A Helical Minibinder Against Mycoplasma Ribosomal Protein bS6

The surface that this binder covered on the small ribosomal subunit protein bS6 of Mycoplasma ran from a group of beta strands, across neighbouring loops, to a helix near the end of the chain. The strands presented aliphatic side chains among charged ones, along with backbone available for hydrogen bonding. The loops and helix carried lysines, arginines and several aromatic rings.

Target sequence: MSKYEIMIVVDGRLSEPDARLNISNLISLFETLPNYEEKVVFQDNLAYPIKKTKVGHRFILNFDLEDVSVLAEFNRLALLNKHILRHLVINESKDRSFRAKNNLKKIRDYEIRQEKYRVWLENKPPKPLGNS

Starting binder, 93 residues: SDFVDYVRDLLDEPNPDVDDIEGFIMDQLMGARSELEDAIEDRDPEGLEEVRRDLQSHLEVADILQRLGVGLRFAARLEYMASAMLMMVRVHQ

Computed backbone of the complex, before any changes:
Amino acid sequence: MSKYEIMIVVDGRLSEPDARLNISNLISLFETLPNYEEKVVFQDNLAYPIKKTKVGHRFILNFDLEDVSVLAEFNRLALLNKHILRHLVINESKDRSFRAKNNLKKIRDYEIRQEKYRVWLENKPPKPLGNS
Amino acid sequence: SDFVDYVRDLLDEPNPDVDDIEGFIMDQLMGARSELEDAIEDRDPEGLEEVRRDLQSHLEVADILQRLGVGLRFAARLEYMASAMLMMVRVHQ
Repeated sequence: MSKYEIMIVVDGRLSEPDARLNISNLISLFETLPNYEEKVVFQDNLAYPIKKTKVGHRFILNFDLEDVSVLAEFNRLALLNKHILRHLVINESKDRSFRAKNNLKKIRDYEIRQEKYRVWLENKPPKPLGNS
Repeated sequence: SDFVDYVRDLLDEPNPDVDDIEGFIMDQLMGARSELEDAIEDRDPEGLEEVRRDLQSHLEVADILQRLGVGLRFAARLEYMASAMLMMVRVHQ
């Protein structure tokens, strides 16, 4: 069982009741899970405009989850929702170990890319004097 | 940043391997995501600030790709993911 945090930013041009209604199917995926907690900041300022709005309704969900298959469904539904400006899933549990056996090519490609970057860092030109 | 400088160097090559460059950028973004998760778990404000700076560099890379007209779908995805993580950083600051 791992702790998760989900952020959903809904278009701020919707009213507060409409924003909540818009994502009710997403909330329903998690609202019965252990330690479910919901926080919202309506009409939160965005750092930059998204779809011509500078304001969004920010929902933060926290819960414990064992069967992570529901997260794939959440991501699918969130991407289909035109009123969701941004969404994010964070695993707050410390076991983020690699998926070795099912991703051997990805691991090899990752290691090659990291080695190239490491070599580049060792050989890059020195920084100008005024930058310590 | 070194990350941004490296990506610029890769893109400046005569025939850049765009798929491999996108893979590298995604590798770095997944690292930043892991650092974000760690910083939230550990309630580490210095870790959050490091992640914030890393994510700003990712937005800069997305802008570079967009201005060059290279990997435009990837650049949009990169901007989406990095900005979402930056918004989460703000939640925990």

In the starting complex, helix 1 of the binder lay against Y117, W120 and L121 of the target. Helix 2 reached from the same target helix to the strand bearing V89 and I90, pairing acidic side chains with basic ones along the way. Helix 4 covered the strands around target M7, R86 and L88, and met the loop containing Y48.

All structures, and all verdicts on whether binding rose, fell or held, came from computation and not from measurement. Each mutant was made from the best design so far, called the template, and was compared with it.

With I40V, in binder helix 2, the predicted association with the target seemed to hold. Isoleucine had rested against target E92, and valine kept that contact while also touching target I90. Nearby, binder L36 lost its own contact with I90. Exchanging one beta-branched side chain for a slightly smaller one apparently redistributed the packing without adding to it, and the starting design remained the template.

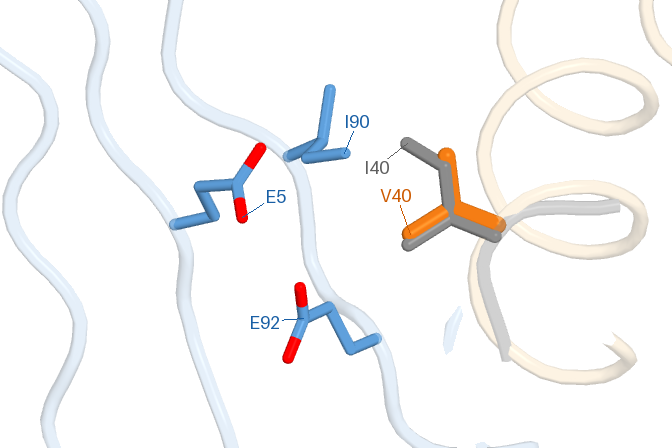
The I40V replacement, with the old side chain in gray, the new one in orange, and target residues E5, I90 and E92 in blue. Each close-up shows one of several predicted models, with close polar atoms joined by dashes; the description keeps to bonds found in a majority of the models.

In the presence of R33Y, also in helix 2, modelled binding appeared enhanced. Arginine had formed a hydrogen bond to the backbone of target V89. Tyrosine preserved that bond and added packing against the flanking L88 and I90. Elsewhere, binder E37 gained a salt bridge to target R99, and binder I40 came into contact with target I90. Tyrosine probably suited this strand because its hydroxyl could serve the backbone while its ring covered the aliphatic side chains. This mutant became the template.

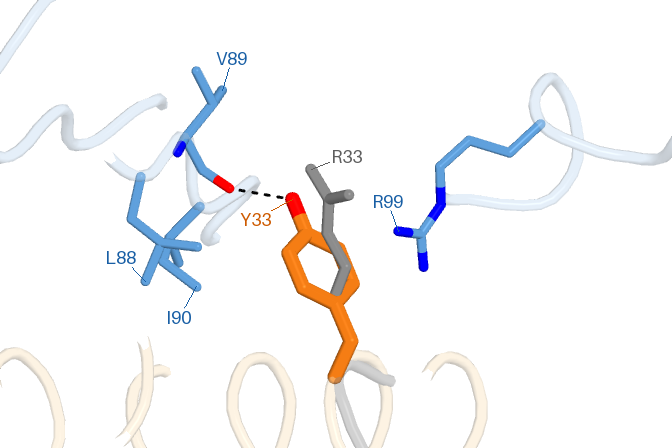
R33Y beside target residues L88, V89, I90 and R99.

The R90Y mutant, altered in helix 4, was predicted to bind far less avidly than the template. Arginine had lain against A47 in a target loop, whereas the tyrosine mutant could not be placed reliably on the target. So modest a contact did not explain so large a loss, although a rigid ring may have been harder to accommodate there than a flexible chain. Arginine was retained.

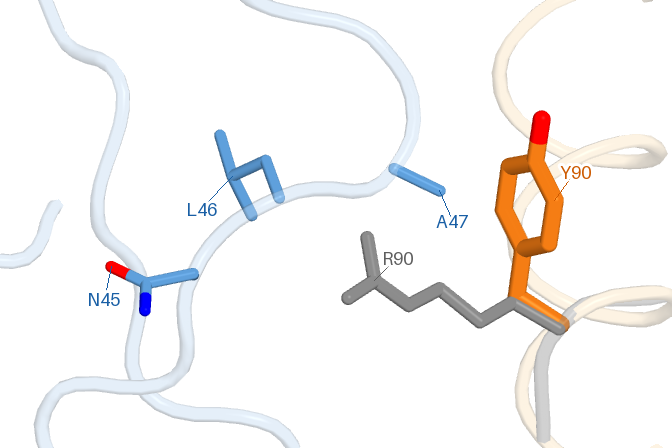
R90Y laid onto the template's pose, near target N45, L46 and A47.

Computed binding strength for Y80R, in helix 4, was far lower than for the template. The tyrosine had packed against target R86 and H87 and made hydrogen bonds to both the side chain and backbone of H87, while its own backbone bonded to R86. With arginine, no dependable complex emerged. Losing the ring and its hydroxyl was a plausible cause, perhaps compounded by a new positive charge beside target R86. The template was unchanged.

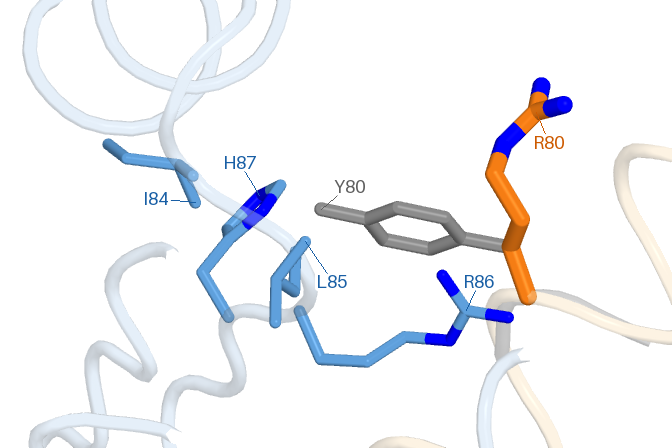
Y80R superimposed on the template's pose, with target I84, L85, R86 and H87.

The double replacement D2Y+F24L was expected to leave the binder much less able to bind the target. In helix 1, D2 had touched target L121 and K124 and formed a salt bridge with the lysine. In helix 2, F24 had rested on target R113 and Y117. The mutant's position on the target was uncertain, and it was set aside. Both replacements altered residues facing the target helix, one removing a charge and the other an aromatic face, so the loss could not be assigned to either alone.

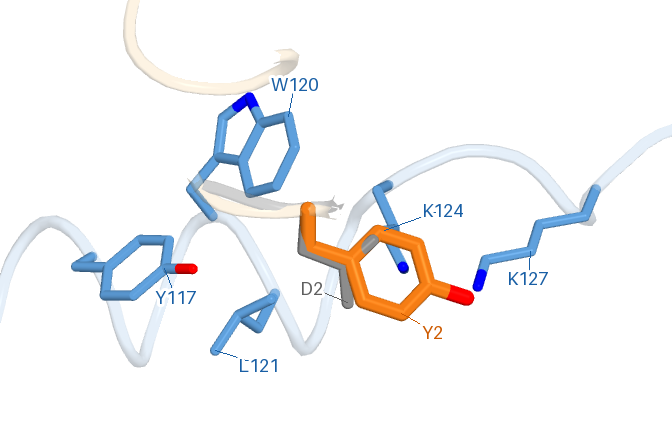
D2Y laid onto the template's pose, among target Y117, W120, L121 and K124.

With Y33F+E79Y, the predicted association deteriorated sharply. Phenylalanine at binder position 33 lacked the hydroxyl needed to reach the backbone of target V89, while tyrosine at position 79, in helix 4, replaced a carboxylate that had accepted a hydrogen bond from target Y48. No trustworthy binding arrangement was found. Either polar contact might have mattered, as might the added bulk at position 79, and neither replacement was carried forward.

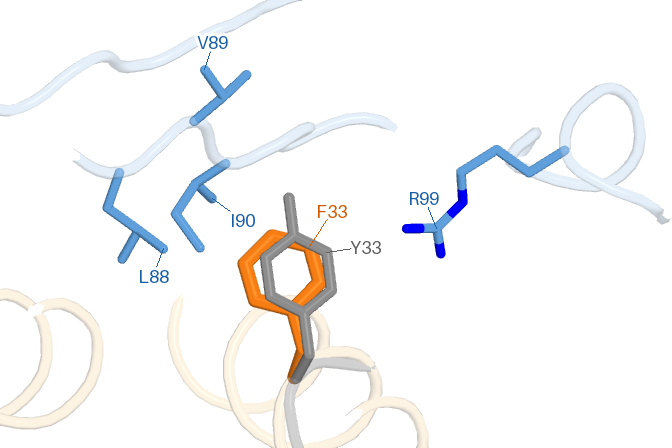
Y33F overlaid on the template's pose, next to target L88, V89, I90 and R99.

In the presence of E37Y, in helix 2, modelled binding appeared greatly diminished. The glutamate had formed salt bridges with target R96 and R99, bonded to the backbone of N91, and packed against I90 and R96. The mutant had no well-defined place on the target. A neutral ring could not reproduce the ion pairs, which suggested that this site between the strand and the arginines called for a carboxylate. Glutamate stayed.

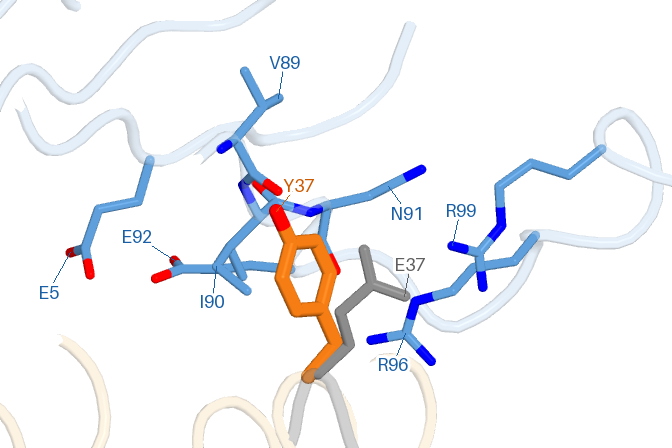
E37Y laid onto the template's pose, with target I90, N91, R96 and R99 among the residues shown.

The Y33K mutant was predicted to bind less avidly than the template. Lysine still reached the backbone of target V89, but the packing against L88 and I90 disappeared, as did the salt bridge between binder E37 and target R99. The site thus resembled its original state with arginine. Since all three side chains made the backbone bond, the advantage of tyrosine probably lay in its ring, and possibly in the absence of a positive charge near target R99. Tyrosine was kept.

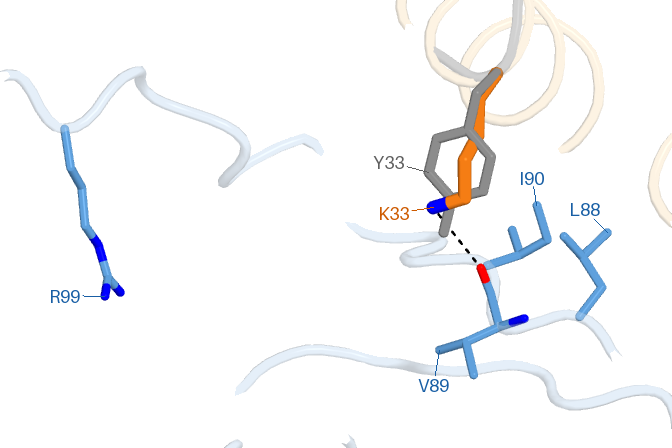
Y33K alongside target L88, V89, I90 and R99.

Computed binding strength for G23Y+Y80R fell far below that of the template. Glycine 23, in binder helix 2, had only grazed target R113, whereas binder Y80 had been closely engaged with target R86 and H87. The mutant could not be positioned with any assurance and was discarded. Y80R alone had already produced a large loss, so the pair revealed little about tyrosine at position 23.

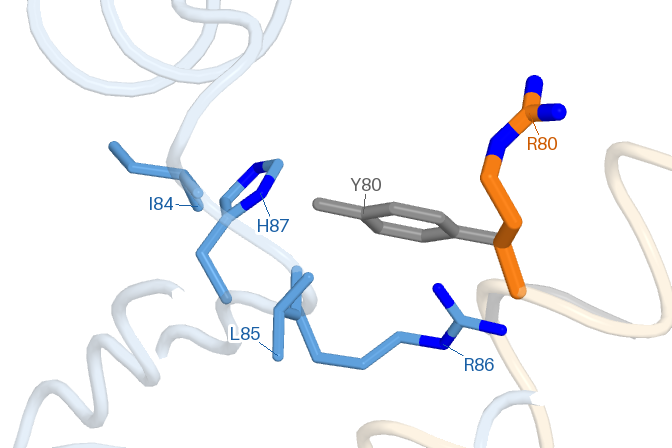
Y80R from the double mutant, laid onto the template's pose beside target I84, L85, R86 and H87.

The S83A replacement, in helix 4, was expected to leave the binder far less able to bind. Serine had sat against target Y48 and formed a hydrogen bond with target R86, and the alanine mutant gave no reliable complex. Alanine generally favors a helix and adds no bulk, so the missing hydroxyl was the likeliest explanation. The template kept its serine.

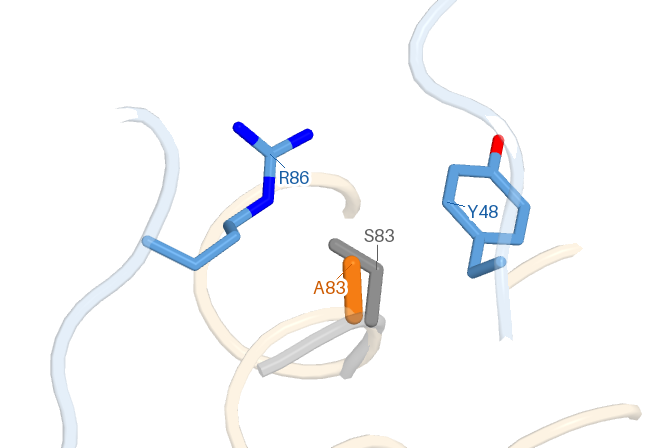
S83A superimposed on the template's pose, with target Y48 and R86.

With V91F, near the end of helix 4, the modelled association deteriorated severely. Valine had fitted against R58 and I60 on a target strand. No convincing placement was obtained with phenylalanine, and the replacement was dropped. Both side chains are hydrophobic, so the difference probably came from size and shape, with the ring too large for the space that valine occupied.

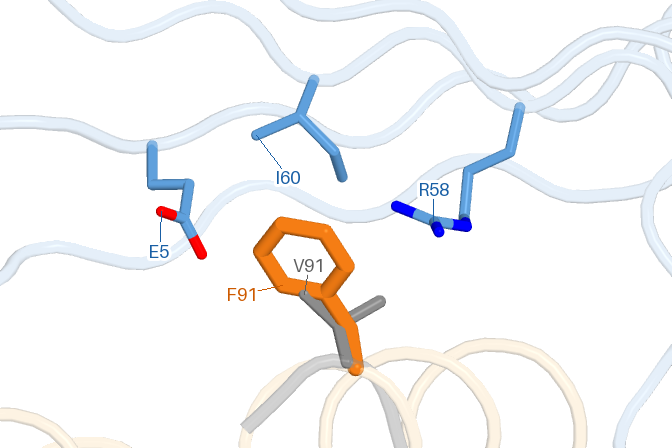
V91F overlaid on the template's pose, near target E5, R58 and I60.

In the presence of Y33M+V91Y, predicted binding appeared much diminished. Methionine at binder position 33 offered neither the ring that had covered target L88 and I90 nor the hydroxyl that had bonded to V89. Tyrosine at position 91 again brought a large ring to the site at target R58 and I60. The bound arrangement was unresolved, and the template stood. Earlier mutants made both replacements suspect, but their effects could not be separated.

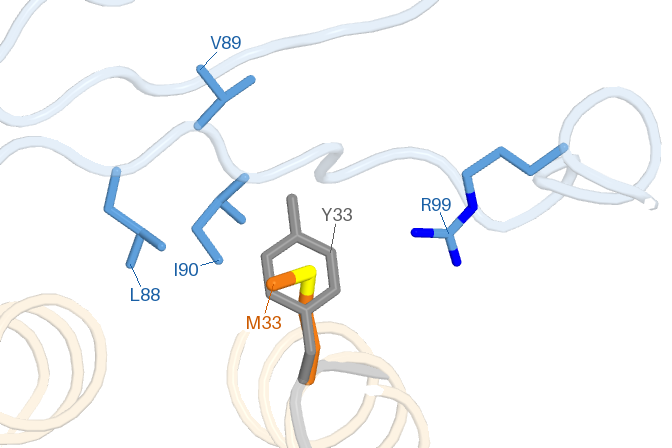
Y33M laid onto the template's pose, beside target L88, V89, I90 and R99.

The L36A mutant, altered in helix 2, was expected to bind far less avidly than the template. Leucine had touched target I90, and with alanine the binder found no secure position. That contact alone was a poor explanation, because it had also vanished in I40V without evident cost. The leucine may additionally have supported the binder's own helical packing, and it was retained.

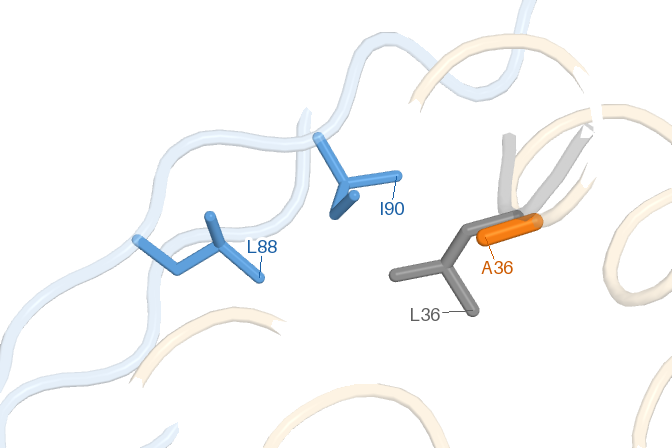
L36A superimposed on the template's pose, with target L88 and I90.

Computed binding strength for S34D+I40V, both in helix 2, was higher than for the template. Serine had scarcely reached target R99, whereas aspartate formed salt bridges with both R96 and R99, packed against R96, and bonded to it through its own backbone. Valine preserved the contacts of isoleucine with target I90 and E92. Binder Y33 gained packing against target R99 and binder D38 against K94, while binder L36 lost its packing against I90 and binder E37 against R96. The new ion pairs were the likelier source of the gain, since I40V had been neutral in the starting design, but S34D was never tested alone. Both replacements entered the template.

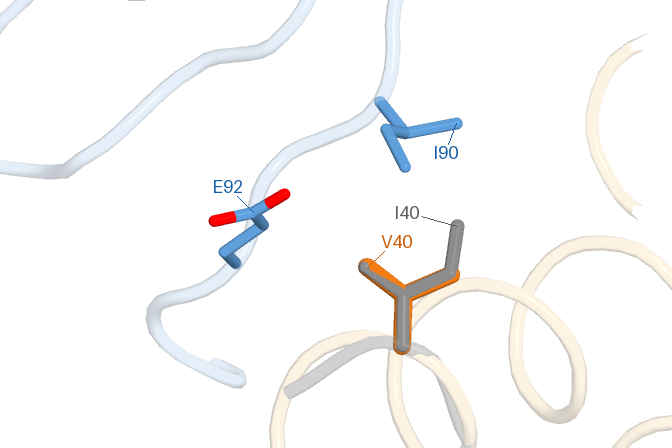
I40V from the double mutant, beside target I90 and E92.

The Y80Q replacement was predicted to leave the binder much less able to bind the target. Glutamine kept the backbone hydrogen bond and the packing at target R86, but lost the tyrosine's contact with L85 and all its interactions with H87. Contacts from binder D38, E79 and R90 to target K94, Y48 and A47, respectively, also disappeared. Because a neutral side chain fared badly here too, charge repulsion could not be the whole explanation at this position. The shared defect was more probably the missing phenolic ring, and tyrosine remained.

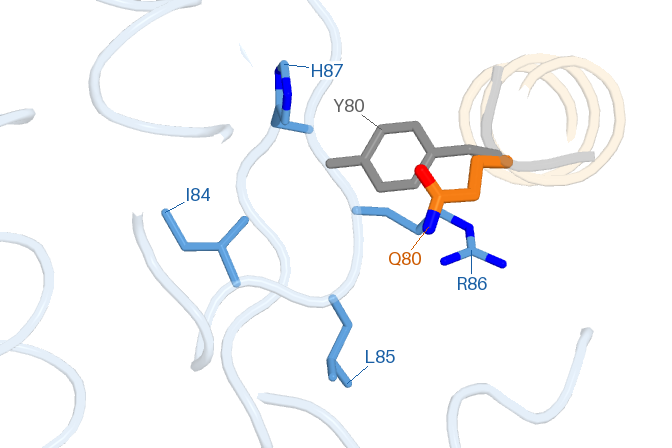
Y80Q with target I84, L85, R86 and H87.

With M87E, in helix 4, the predicted association seemed to improve. Methionine had packed against target M7, L46, I50 and R86. Glutamate kept the contacts with M7 and L46, touched A47, accepted hydrogen bonds from the backbone of A47 and Y48, and formed a salt bridge with target R58. Binder E79 lost a salt bridge to target R86. A site that had looked largely hydrophobic thus offered backbone amides and a positive charge, which probably repaid the cost of drawing a carboxylate out of water. The replacement was kept.

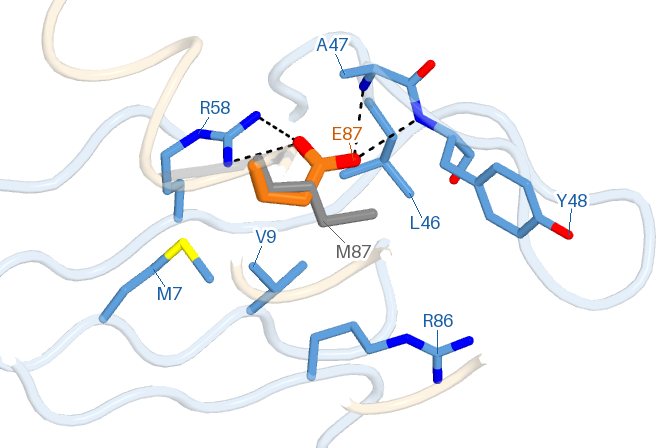
M87E among target M7, L46, A47, Y48, R58 and R86.

The best design overall was R33Y+S34D+I40V+M87E. It was predicted to bind far better than the starting design, and its interface was modelled with confidence.

Final binder: SDFVDYVRDLLDEPNPDVDDIEGFIMDQLMGAYDELEDAVEDRDPEGLEEVRRDLQSHLEVADILQRLGVGLRFAARLEYMASAMLEMVRVHQ

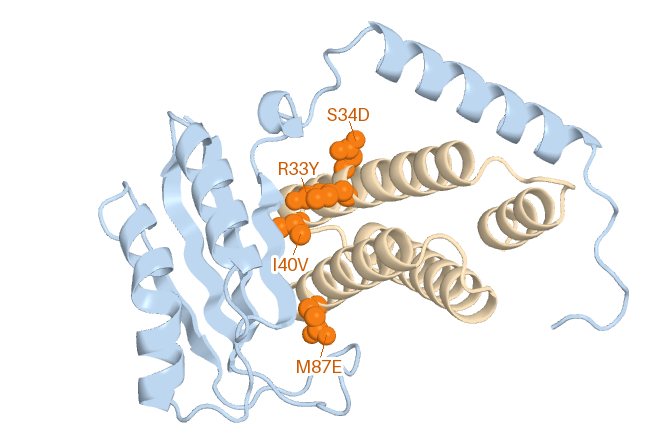
The whole final complex, with the target in pale blue, the binder in pale orange, and the side chains changed by R33Y+S34D+I40V+M87E as orange spheres.

Along the target strand from L85 to I90, the predictions favored side chains that combined packing with hydrogen bonds to the backbone, namely tyrosines at binder positions 33 and 80. They favored carboxylates at binder positions 34 and 37, facing target R96 and R99, and at position 87, facing target R58 and the backbone of A47 and Y48. Around these, the preferred binder had a small hydroxyl at 83, leucine at 36, arginine at 90 and compact valine at 91, while position 40 accepted valine or isoleucine. Binder D2, F24 and E79 were best left in place, although each was changed only as part of a pair.

The predictions disfavored basic side chains in place of either tyrosine, glutamine at 80, truncation to alanine at 36 or 83, and the aromatic rings tried at 37, 90 and 91. On this surface, they rewarded side chains that met an available backbone group or an opposite charge while maintaining packing against the target.